# Fitting a helical minibinder to a SnoaL-like domain

This site posed a problem of mixed chemistry. Aromatic and aliphatic side chains offered surface to bury, but they lay among tyrosine hydroxyls, histidines and exposed backbone, polar groups that are costly to cover without a hydrogen-bonding partner. The target was a SnoaL-like domain-containing protein from Streptomycetaceae, and the binder was a 66-residue design with two helices.

Target sequence: MTAPVTETAGPEFTEQLRNLVDRTEISELVDRYTILLDTQDESDVDPDWPRRIFTEDCRLTYPIGGHTGWAGLAEFHREAKQKFTATHHLSGNHAIVLDGDRADVRFHMVATHVHRPETRRAARTDPGPLFSIGGHYAGEAVRTDDGWRFSNWSFQVVWTAGVGPAELP

Starting binder: QSNYTEEELEEMLEELEEESEEFQEAVESGDGSGDSSASARAFFFLKEVMSAEYFQLQQRLERAQQ

Co-folded model of the target and the binder:
């Protein structure tokens, strides 16, 4: 339905349209993060790209420890990707519960990493070519003047396949 | 292939926890310009990947204890 957002649209329809737009923008935020994980090192990508995804005071919680704010966040992502020849992230199952200028957001992520040849050669036992992670994110997005941003999330590992870097000397 | 003892797995888990803490302390104490951390390795880990490594080691430790 493409009813105009003018004086002829009722309050319920206008609210429904706003909710649809918000859900779309938040889902695109997840997808942009996912794409940037694999493309962040390309020359046309803003080196401070995490500022367009996260709020300045964001709180990110992982099983191994947390991270707060923008400091180190771009380097964190870039250095991690450099451990691999390539990475391939795919997100899906975006579940969004809106509440005005805030939203609870959950999504699933599959991250596949291609080991560098030198990593495989240096290993005590050849880890093979791939290391994959299936995980769940749950968090909150907030509306800012420049669009939706994640204000916090937690990550949970569900499964892994292949040998991760921790088994390397 | 990767037959680590229970003690070795526990040590590897502790090392990952320490690396994550050292990295976070370096990030939080610095102005983003210098490497003030005791370990340069801490800058190379994404916590998502480190968490997956931790998960793998925990599963292997649990099986070694059975």

All structures were modeled, so every effect on binding is a prediction rather than a measurement. Each mutant was built from, and compared with, the best design so far, called the reference. Replacements always refer to the binder.

## The middle of the second helix

Modeling suggested that, upon Lys47Met, the binder gained a great deal of affinity. Lysine had lain against the target's Tyr62, Ile64, Gly66 and Phe76, with no salt bridge to offset its charge. Methionine kept the first two partners and reached Gly65. An uncharged, flexible chain probably suited this largely nonpolar patch better. The mutant became the reference.

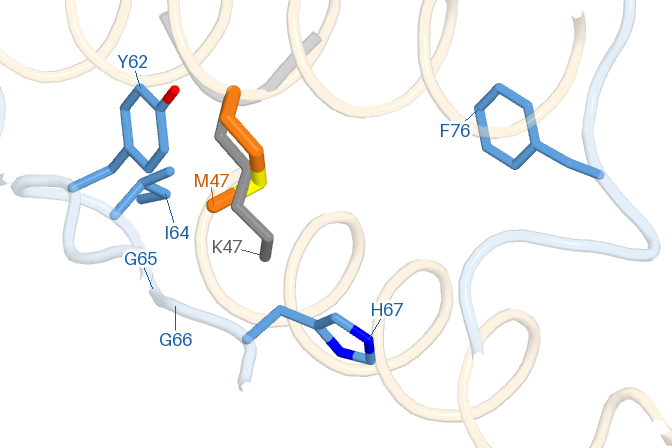
Lys47Met near target Tyr62, Ile64, Gly65 and Phe76, with the old side chain gray, the new one orange and target residues blue. Dashes in these pictures mark polar contacts in a single prediction; a bond that most other predictions lack is treated as absent in the text.

Under Glu28Asn+Phe43Leu+Phe55Met, predicted affinity moved sharply downward. Binder Phe43 had touched the target's Leu60, His67 and Leu73, whereas leucine reached only His67. Binder Phe55 had covered the target strand from Val157 to Thr160, and methionine kept only Val157 and Trp159. Position 28 was marginal either way. Losing two broad rings was the likely cost, although their shares could not be separated.

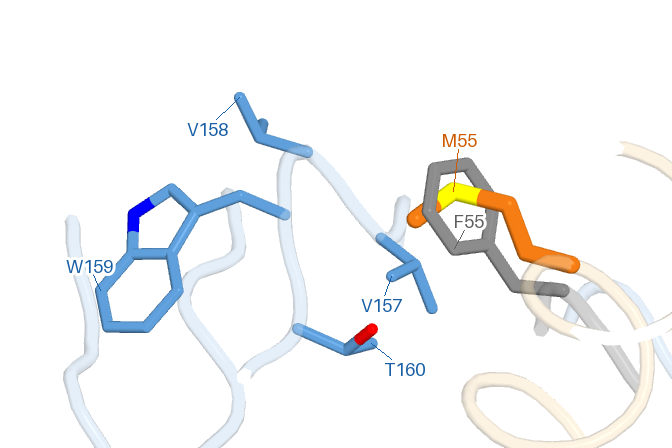
Phe55Met beside target Val157, Val158, Trp159 and Thr160.

For Phe44Val+Met47Thr+Ser51Ile, predicted binding was much lower, and the complex could not be modeled reliably. Binder Phe44 had nestled among the target's Tyr33, Trp49, Phe54, Leu60 and Trp153, a hydrophobic pocket that valine would probably underfill. Threonine also shortened the side chain at 47, while isoleucine added bulk where serine had met target Pro63 and Phe155.

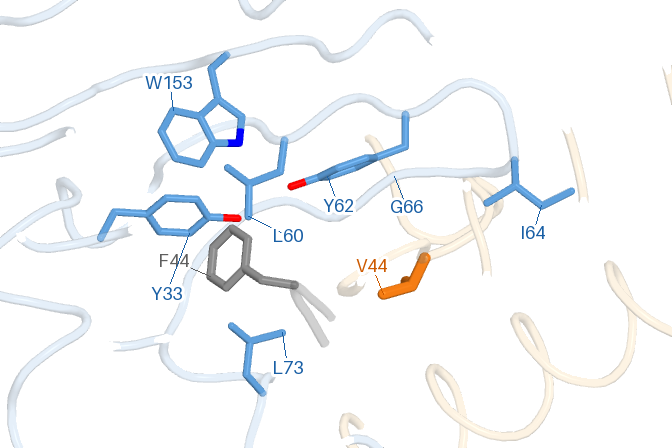
Phe44Val laid onto the reference pose, with target Tyr33, Leu60, Tyr62 and Trp153.

## The flanks and the target's tail

Modeling suggested that, upon Ser2Asn+Tyr54Asp+Arg60Leu, the binder lost much of its affinity, with no dependable pose remaining. Binder Ser2 had lacked a steady partner, but Tyr54 had rested on target Ile64, and Arg60 had formed a salt bridge with target Glu167. Exchanging a ring for a carboxylate beside isoleucine was a plausible, though unisolated, cause.

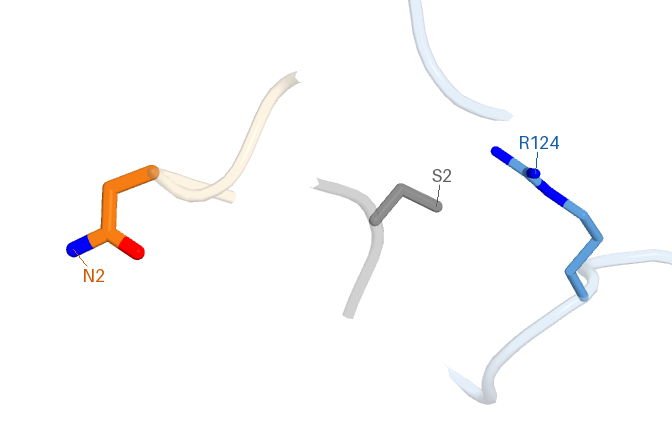
Ser2Asn laid onto the reference pose, with target Arg124.

Under Phe23Lys+Leu46Ser+Arg60Tyr, predicted affinity fell steeply, and the binder's placement became uncertain. Its Phe23 had leaned on target Phe76 and His77, and its Leu46 on Ala80, all along one helix. Charged and polar substitutes may have spoiled that hydrophobic face, and tyrosine could not reproduce the salt bridge to target Glu167.

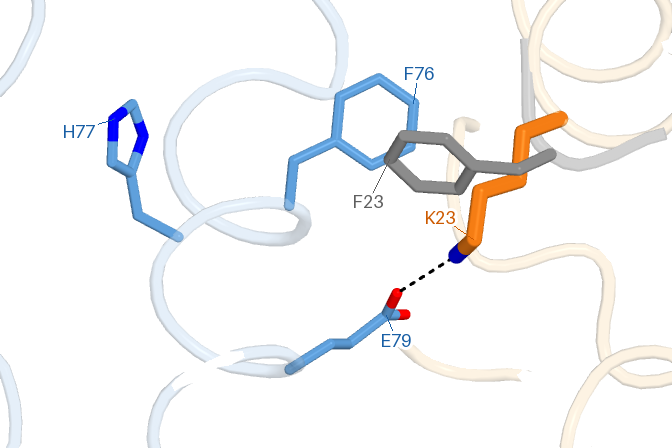
Phe23Lys beside target Phe76, His77 and Glu79.

For Val27Tyr+Phe43Tyr+Phe55Arg, computed binding was far weaker, without a trustworthy structure. Binder Val27 and Phe43 had shared the target's His67 and Leu73, so enlarging both may have crowded that area. Arginine also put a charge where Phe55 had covered the mostly nonpolar strand around target Trp159.

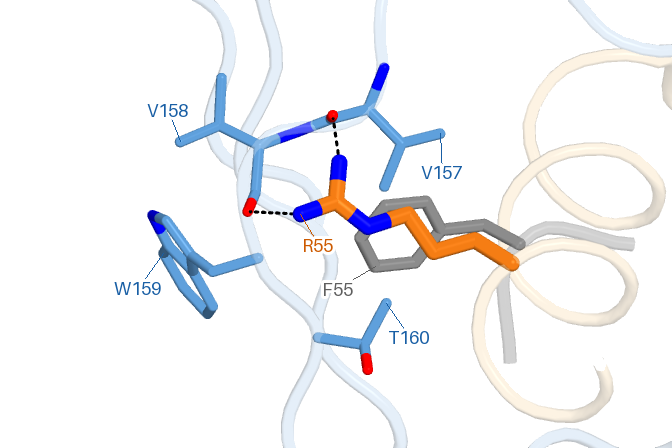
Phe55Arg beside the target strand from Val157 to Thr160.

Modeling suggested that, upon Ala40Pro+Phe43Met+Glu53Asp, the binder lost affinity. The pose shifted, and neither Pro40 nor Met43 held a steady contact, whereas Ala40 had touched target Trp49 and Pro50 and Phe43 had reached Leu60, His67 and Leu73. Binder Asp53 preserved the hydrogen bond to the backbone of target Ala166, which pointed toward the other two replacements.

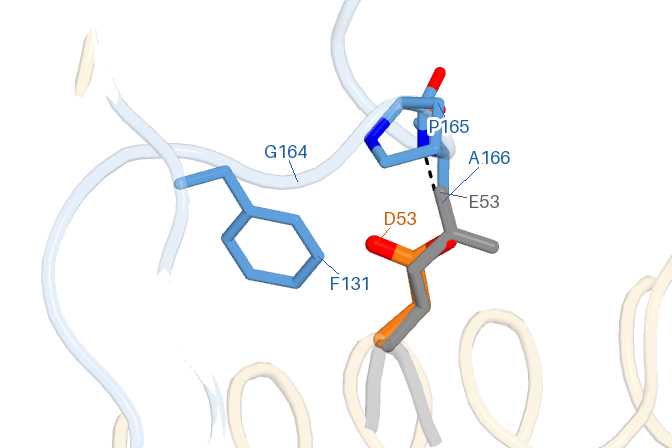
Glu53Asp with target Phe131, Gly164, Pro165 and Ala166.

Under Gly34Phe+Ala52Leu+Glu53Arg, predicted affinity dropped greatly, and no convincing pose emerged. Binder Gly34 had only grazed the target. Ala52, however, had fitted against target Phe131 and Ile133, where leucine may have been too large. Arginine reversed the charge of a residue that had lain along target Pro165 and Ala166.

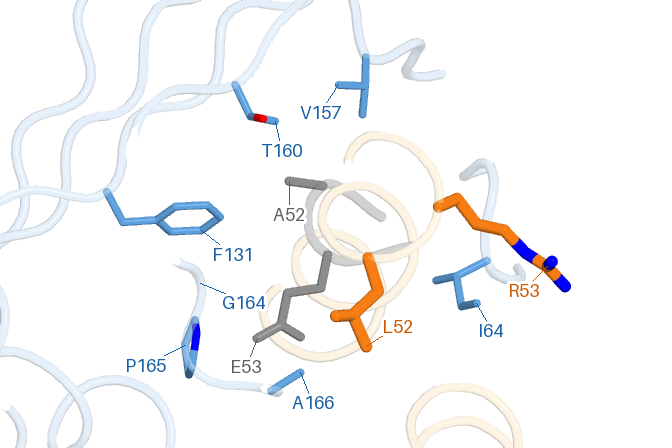
Ala52Leu and Glu53Arg laid onto the reference pose, with target Phe131, Val157, Pro165 and Ala166.

## The start of the second helix and its polar neighbors

For Leu16Ile+Arg41Phe+Ser51Met, predicted binding was much lower, and the arrangement was left in doubt. Binder Leu16 had scarcely reached the target. Arg41 had touched target Val45 and Trp49, hydrogen-bonded to the Thr39 backbone and paired with Glu42, and phenylalanine could not supply those polar links. Methionine at 51, like isoleucine earlier, may have overfilled the space by target Pro63 and Phe155.

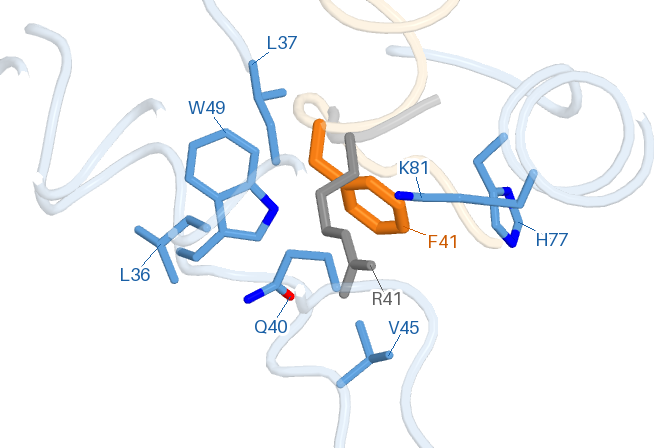
Arg41Phe among target Leu36, Val45, Trp49 and Lys81.

Modeling suggested that, upon Arg41Leu alone, the binder retained about the same affinity. Leucine gave up the hydrogen bond and salt bridge but packed against target Leu36, Val45 and Trp49. It also removed a positive charge from the vicinity of target Lys81. These effects may have canceled, so the salt bridge appeared dispensable. The reference kept arginine.

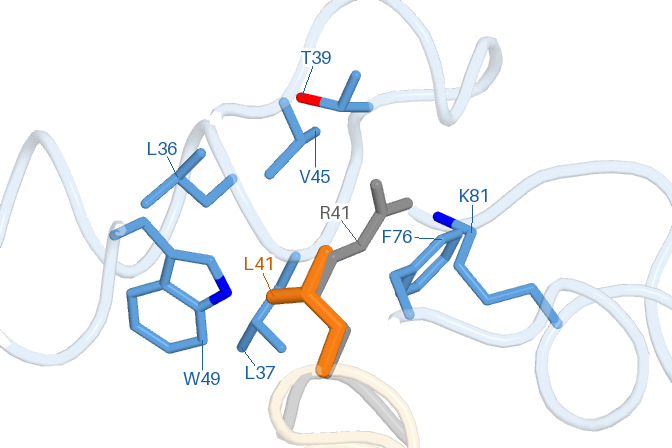
Arg41Leu among target Leu36, Thr39, Val45, Trp49 and Lys81.

Under Glu14Lys+Ser39Gly+Arg60Gln, predicted affinity moved upward. Binder position 14 had no steady partner before or after. Ser39 had hydrogen-bonded to the backbone of target Leu73 and Glu75, while glycine merely brushed Leu73 and Phe76. Gln60 exchanged the salt bridge with target Glu167 for a hydrogen bond. Although binder Val27 newly reached target Gly72, the contacts did not readily explain the gain. All three replacements entered the reference.

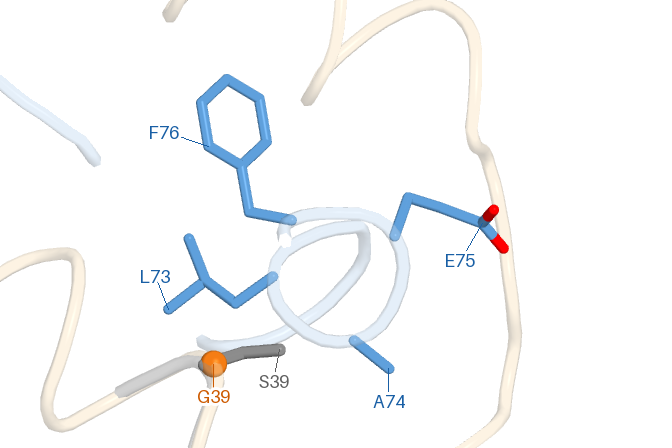
Ser39Gly beside the target segment from Leu73 to Phe76.

For Tyr4Phe+Ser20Arg+Glu48Arg, predicted binding was far lower, and the model could not settle on a pose. Binder Glu48 had hydrogen-bonded to the target's Tyr33, His89 and Tyr137, a cluster suited to a carboxylate acceptor and probably not to a long, positive donor. The mutant also lost Ser20, which had bonded to the backbone of target Ile64, and the hydroxyl of Tyr4, near target Glu167. Any of these could have contributed.

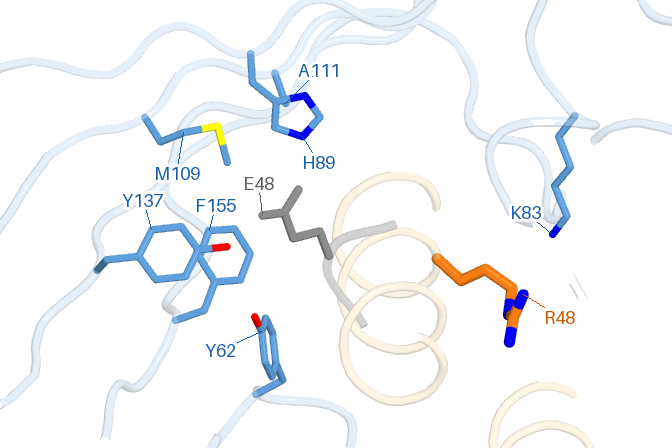
Glu48Arg laid onto the reference pose, with target His89, Met109, Tyr137 and Phe155.

Modeling suggested that, upon Ala40Leu+Arg41Ala+Gln60Met, the binder lost affinity. Leu40 reached target Trp70 and Leu73 and kept Pro50, but left Trp49. Ala41 retained only target Trp49, and Met60 could not keep the hydrogen bond to target Glu167. The new hydrophobic contacts apparently did not repay these combined losses.

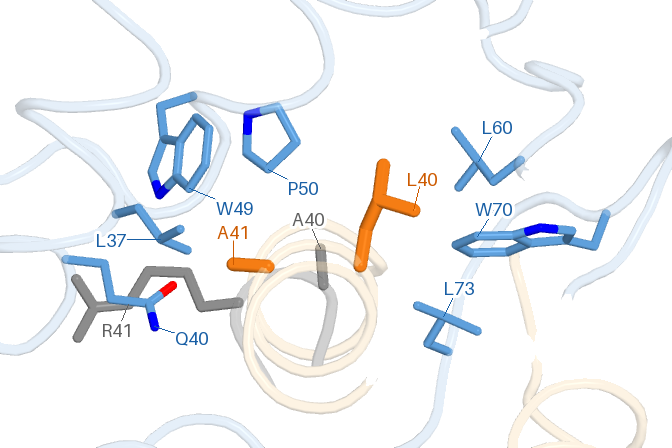
Arg41Ala and Ala40Leu near target Trp49, Pro50, Trp70 and Leu73.

## The strand and helix around target His67

Under Met47Trp, computed affinity moved far downward. Tryptophan kept methionine's partners, target Tyr62, Ile64 and Gly65, and added packing and a backbone hydrogen bond at Gly66. Yet the pose shifted, pulling binder Tyr4 and Met12 off target Glu167 and Val27 off His67. The rigid ring was probably too bulky, showing how richer local contacts can accompany a poorer overall fit.

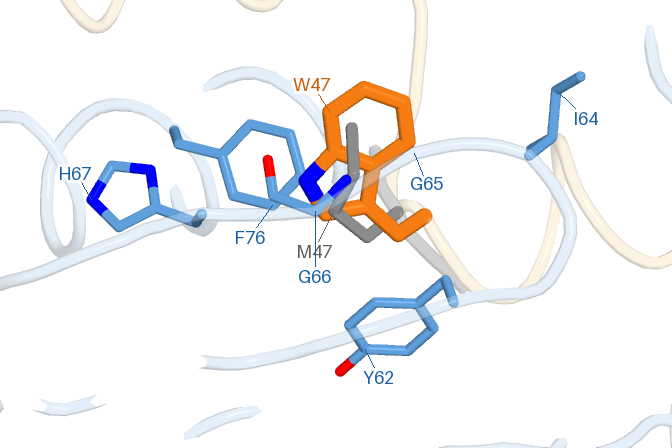
Met47Trp beside target Tyr62, Ile64, Gly65 and Gly66.

For Asp35Asn+Arg41Lys+Phe43Leu, predicted binding was much lower. Binder Phe43 had by then spanned the target's Leu60, Tyr62, Gly66, His67 and Leu73, and leucine again reached only His67. Lys41 kept target Trp49 and bonded to the Gln40 backbone but lost the salt bridge, while position 35 had been peripheral. Since position 41 had tolerated losing that bridge before, the missing ring was the stronger suspect.

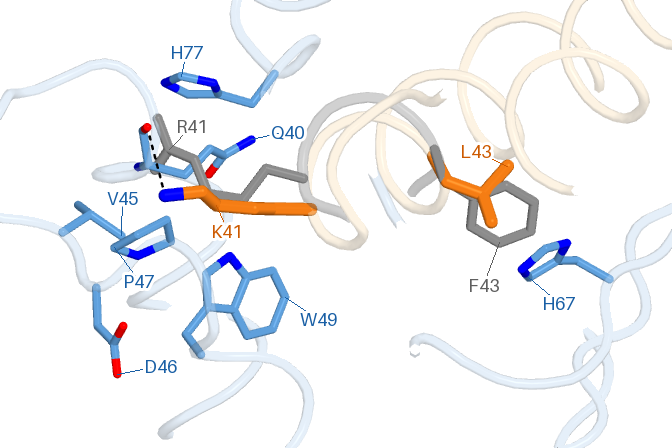
Arg41Lys and Phe43Leu with target Gln40, Trp49 and His67.

Modeling suggested that, upon Gly39Ala+Arg41Pro+Glu53Asp, the binder roughly retained its affinity. Ala39 settled against target Leu73, Pro41 touched Gln40 and Trp49, and Asp53 maintained the bond to the Ala166 backbone. Proline is often tolerated near a helix's beginning, which may explain its acceptance here. None of the three was carried forward.

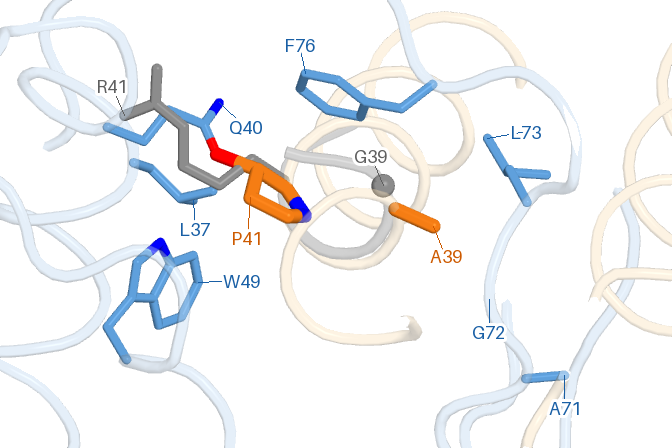
Arg41Pro and Gly39Ala near target Gln40, Trp49, Leu73 and Phe76.

## The first helix and the rim

Under Ser2Leu+Val27Ala+Gly30Ser, predicted affinity rose. Binder Leu2 had no steady partner, and Ser30 only skimmed target Gly72 and Glu75. Ala27 kept target Gly72 but gave up His67 and Leu73. Meanwhile, binder Ala26 met target Glu75, and Ser51 regained a hydrogen bond to the Ile64 backbone. The smaller residue at 27 may have eased the fit, though it was never tested alone. This mutant became the reference.

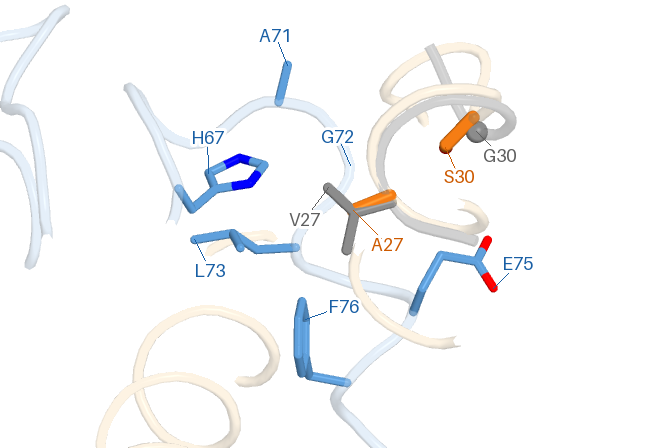
Val27Ala and Gly30Ser near target His67, Gly72, Leu73 and Glu75.

For Ala26Lys+Ser37Ala+Gln56Arg, predicted binding was essentially steady. Lys26 still touched target Glu75, and Ala37 kept its backbone hydrogen bond to target Trp49 while losing serine's other hydrogen bonds. Arg56 left target Phe131, Thr160 and Gly164, stayed bonded to Gly162, and gained Val163 and a salt bridge with Glu167, which binder Gln60 released. The exchanges seemed to balance, and the reference was unchanged.

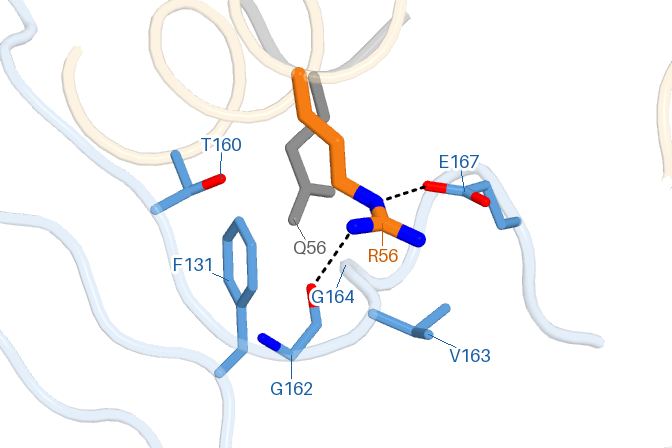
Gln56Arg with target Phe131, Thr160, Gly162 and Glu167.

Modeling suggested that, upon Tyr4Asn+Phe43Ile+Phe55Met, the binder lost a great deal of affinity, and its pose was no longer credible. Tyr4 had rested on target Glu167, Phe43 had bridged the target's strands and the helix bearing Leu73 and Phe76, and Phe55 had covered Val157 through Thr160. Smaller side chains presumably could not replace three rings at once.

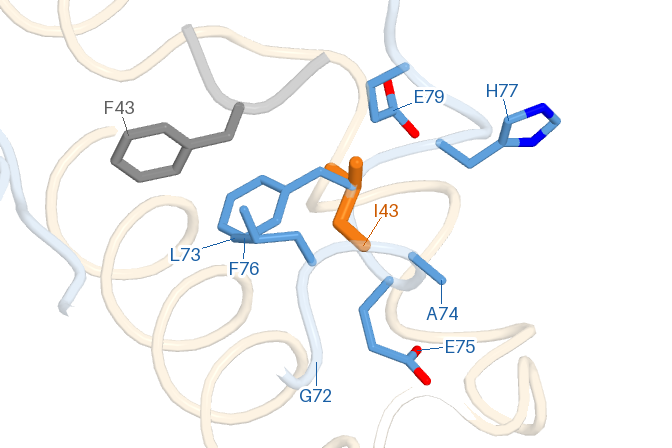
Phe43Ile laid onto the reference pose, with target Leu73, Phe76 and His77.

## What the target wanted

The best design combined Ser2Leu+Glu14Lys+Val27Ala+Gly30Ser+Ser39Gly+Lys47Met+Arg60Gln. It had a confidently modeled interface and was predicted to bind far better than the starting design.

Final binder: QLNYTEEELEEMLKELEEESEEFQEAAESSDGSGDSSAGARAFFFLMEVMSAEYFQLQQQLERAQQ

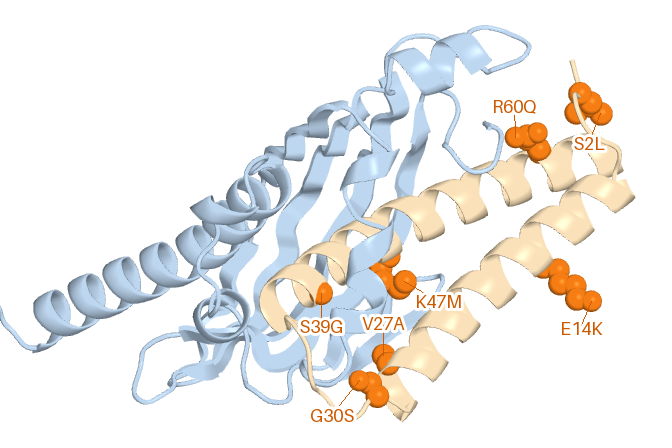
The whole final complex, with the target pale blue, the binder pale orange and side chains that differ from the start as orange spheres.

The predictions favored an interface carried by the binder's second helix. The clearest evidence concerned position 47, where flexible, uncharged methionine beside target Tyr62 and Ile64 outperformed both lysine and tryptophan. They also favored phenylalanine at binder positions 43, 44 and 55, facing, respectively, the target's His67 and Leu73, its pocket around Trp49 and Trp153, and its strand around Trp159. Every mutant that altered one of those rings fared worse, although each carried other replacements too.

With the same caveat, the models favored binder Glu48 for the target's Tyr33, His89 and Tyr137, small residues at binder positions 51 and 52, and hydrophobic Phe23, Leu46 and Tyr54 alongside. Binder Ala27, Gly39 and Gln60 belonged to improving combinations. Position 41 accepted arginine, leucine or, in combination, proline, and position 53 accepted either acidic residue.

The choices to avoid, according to these predictions, were trimming the central rings, placing charge against nonpolar patches, reversing the charge at binder position 48 and forcing bulk into close-fitting spaces.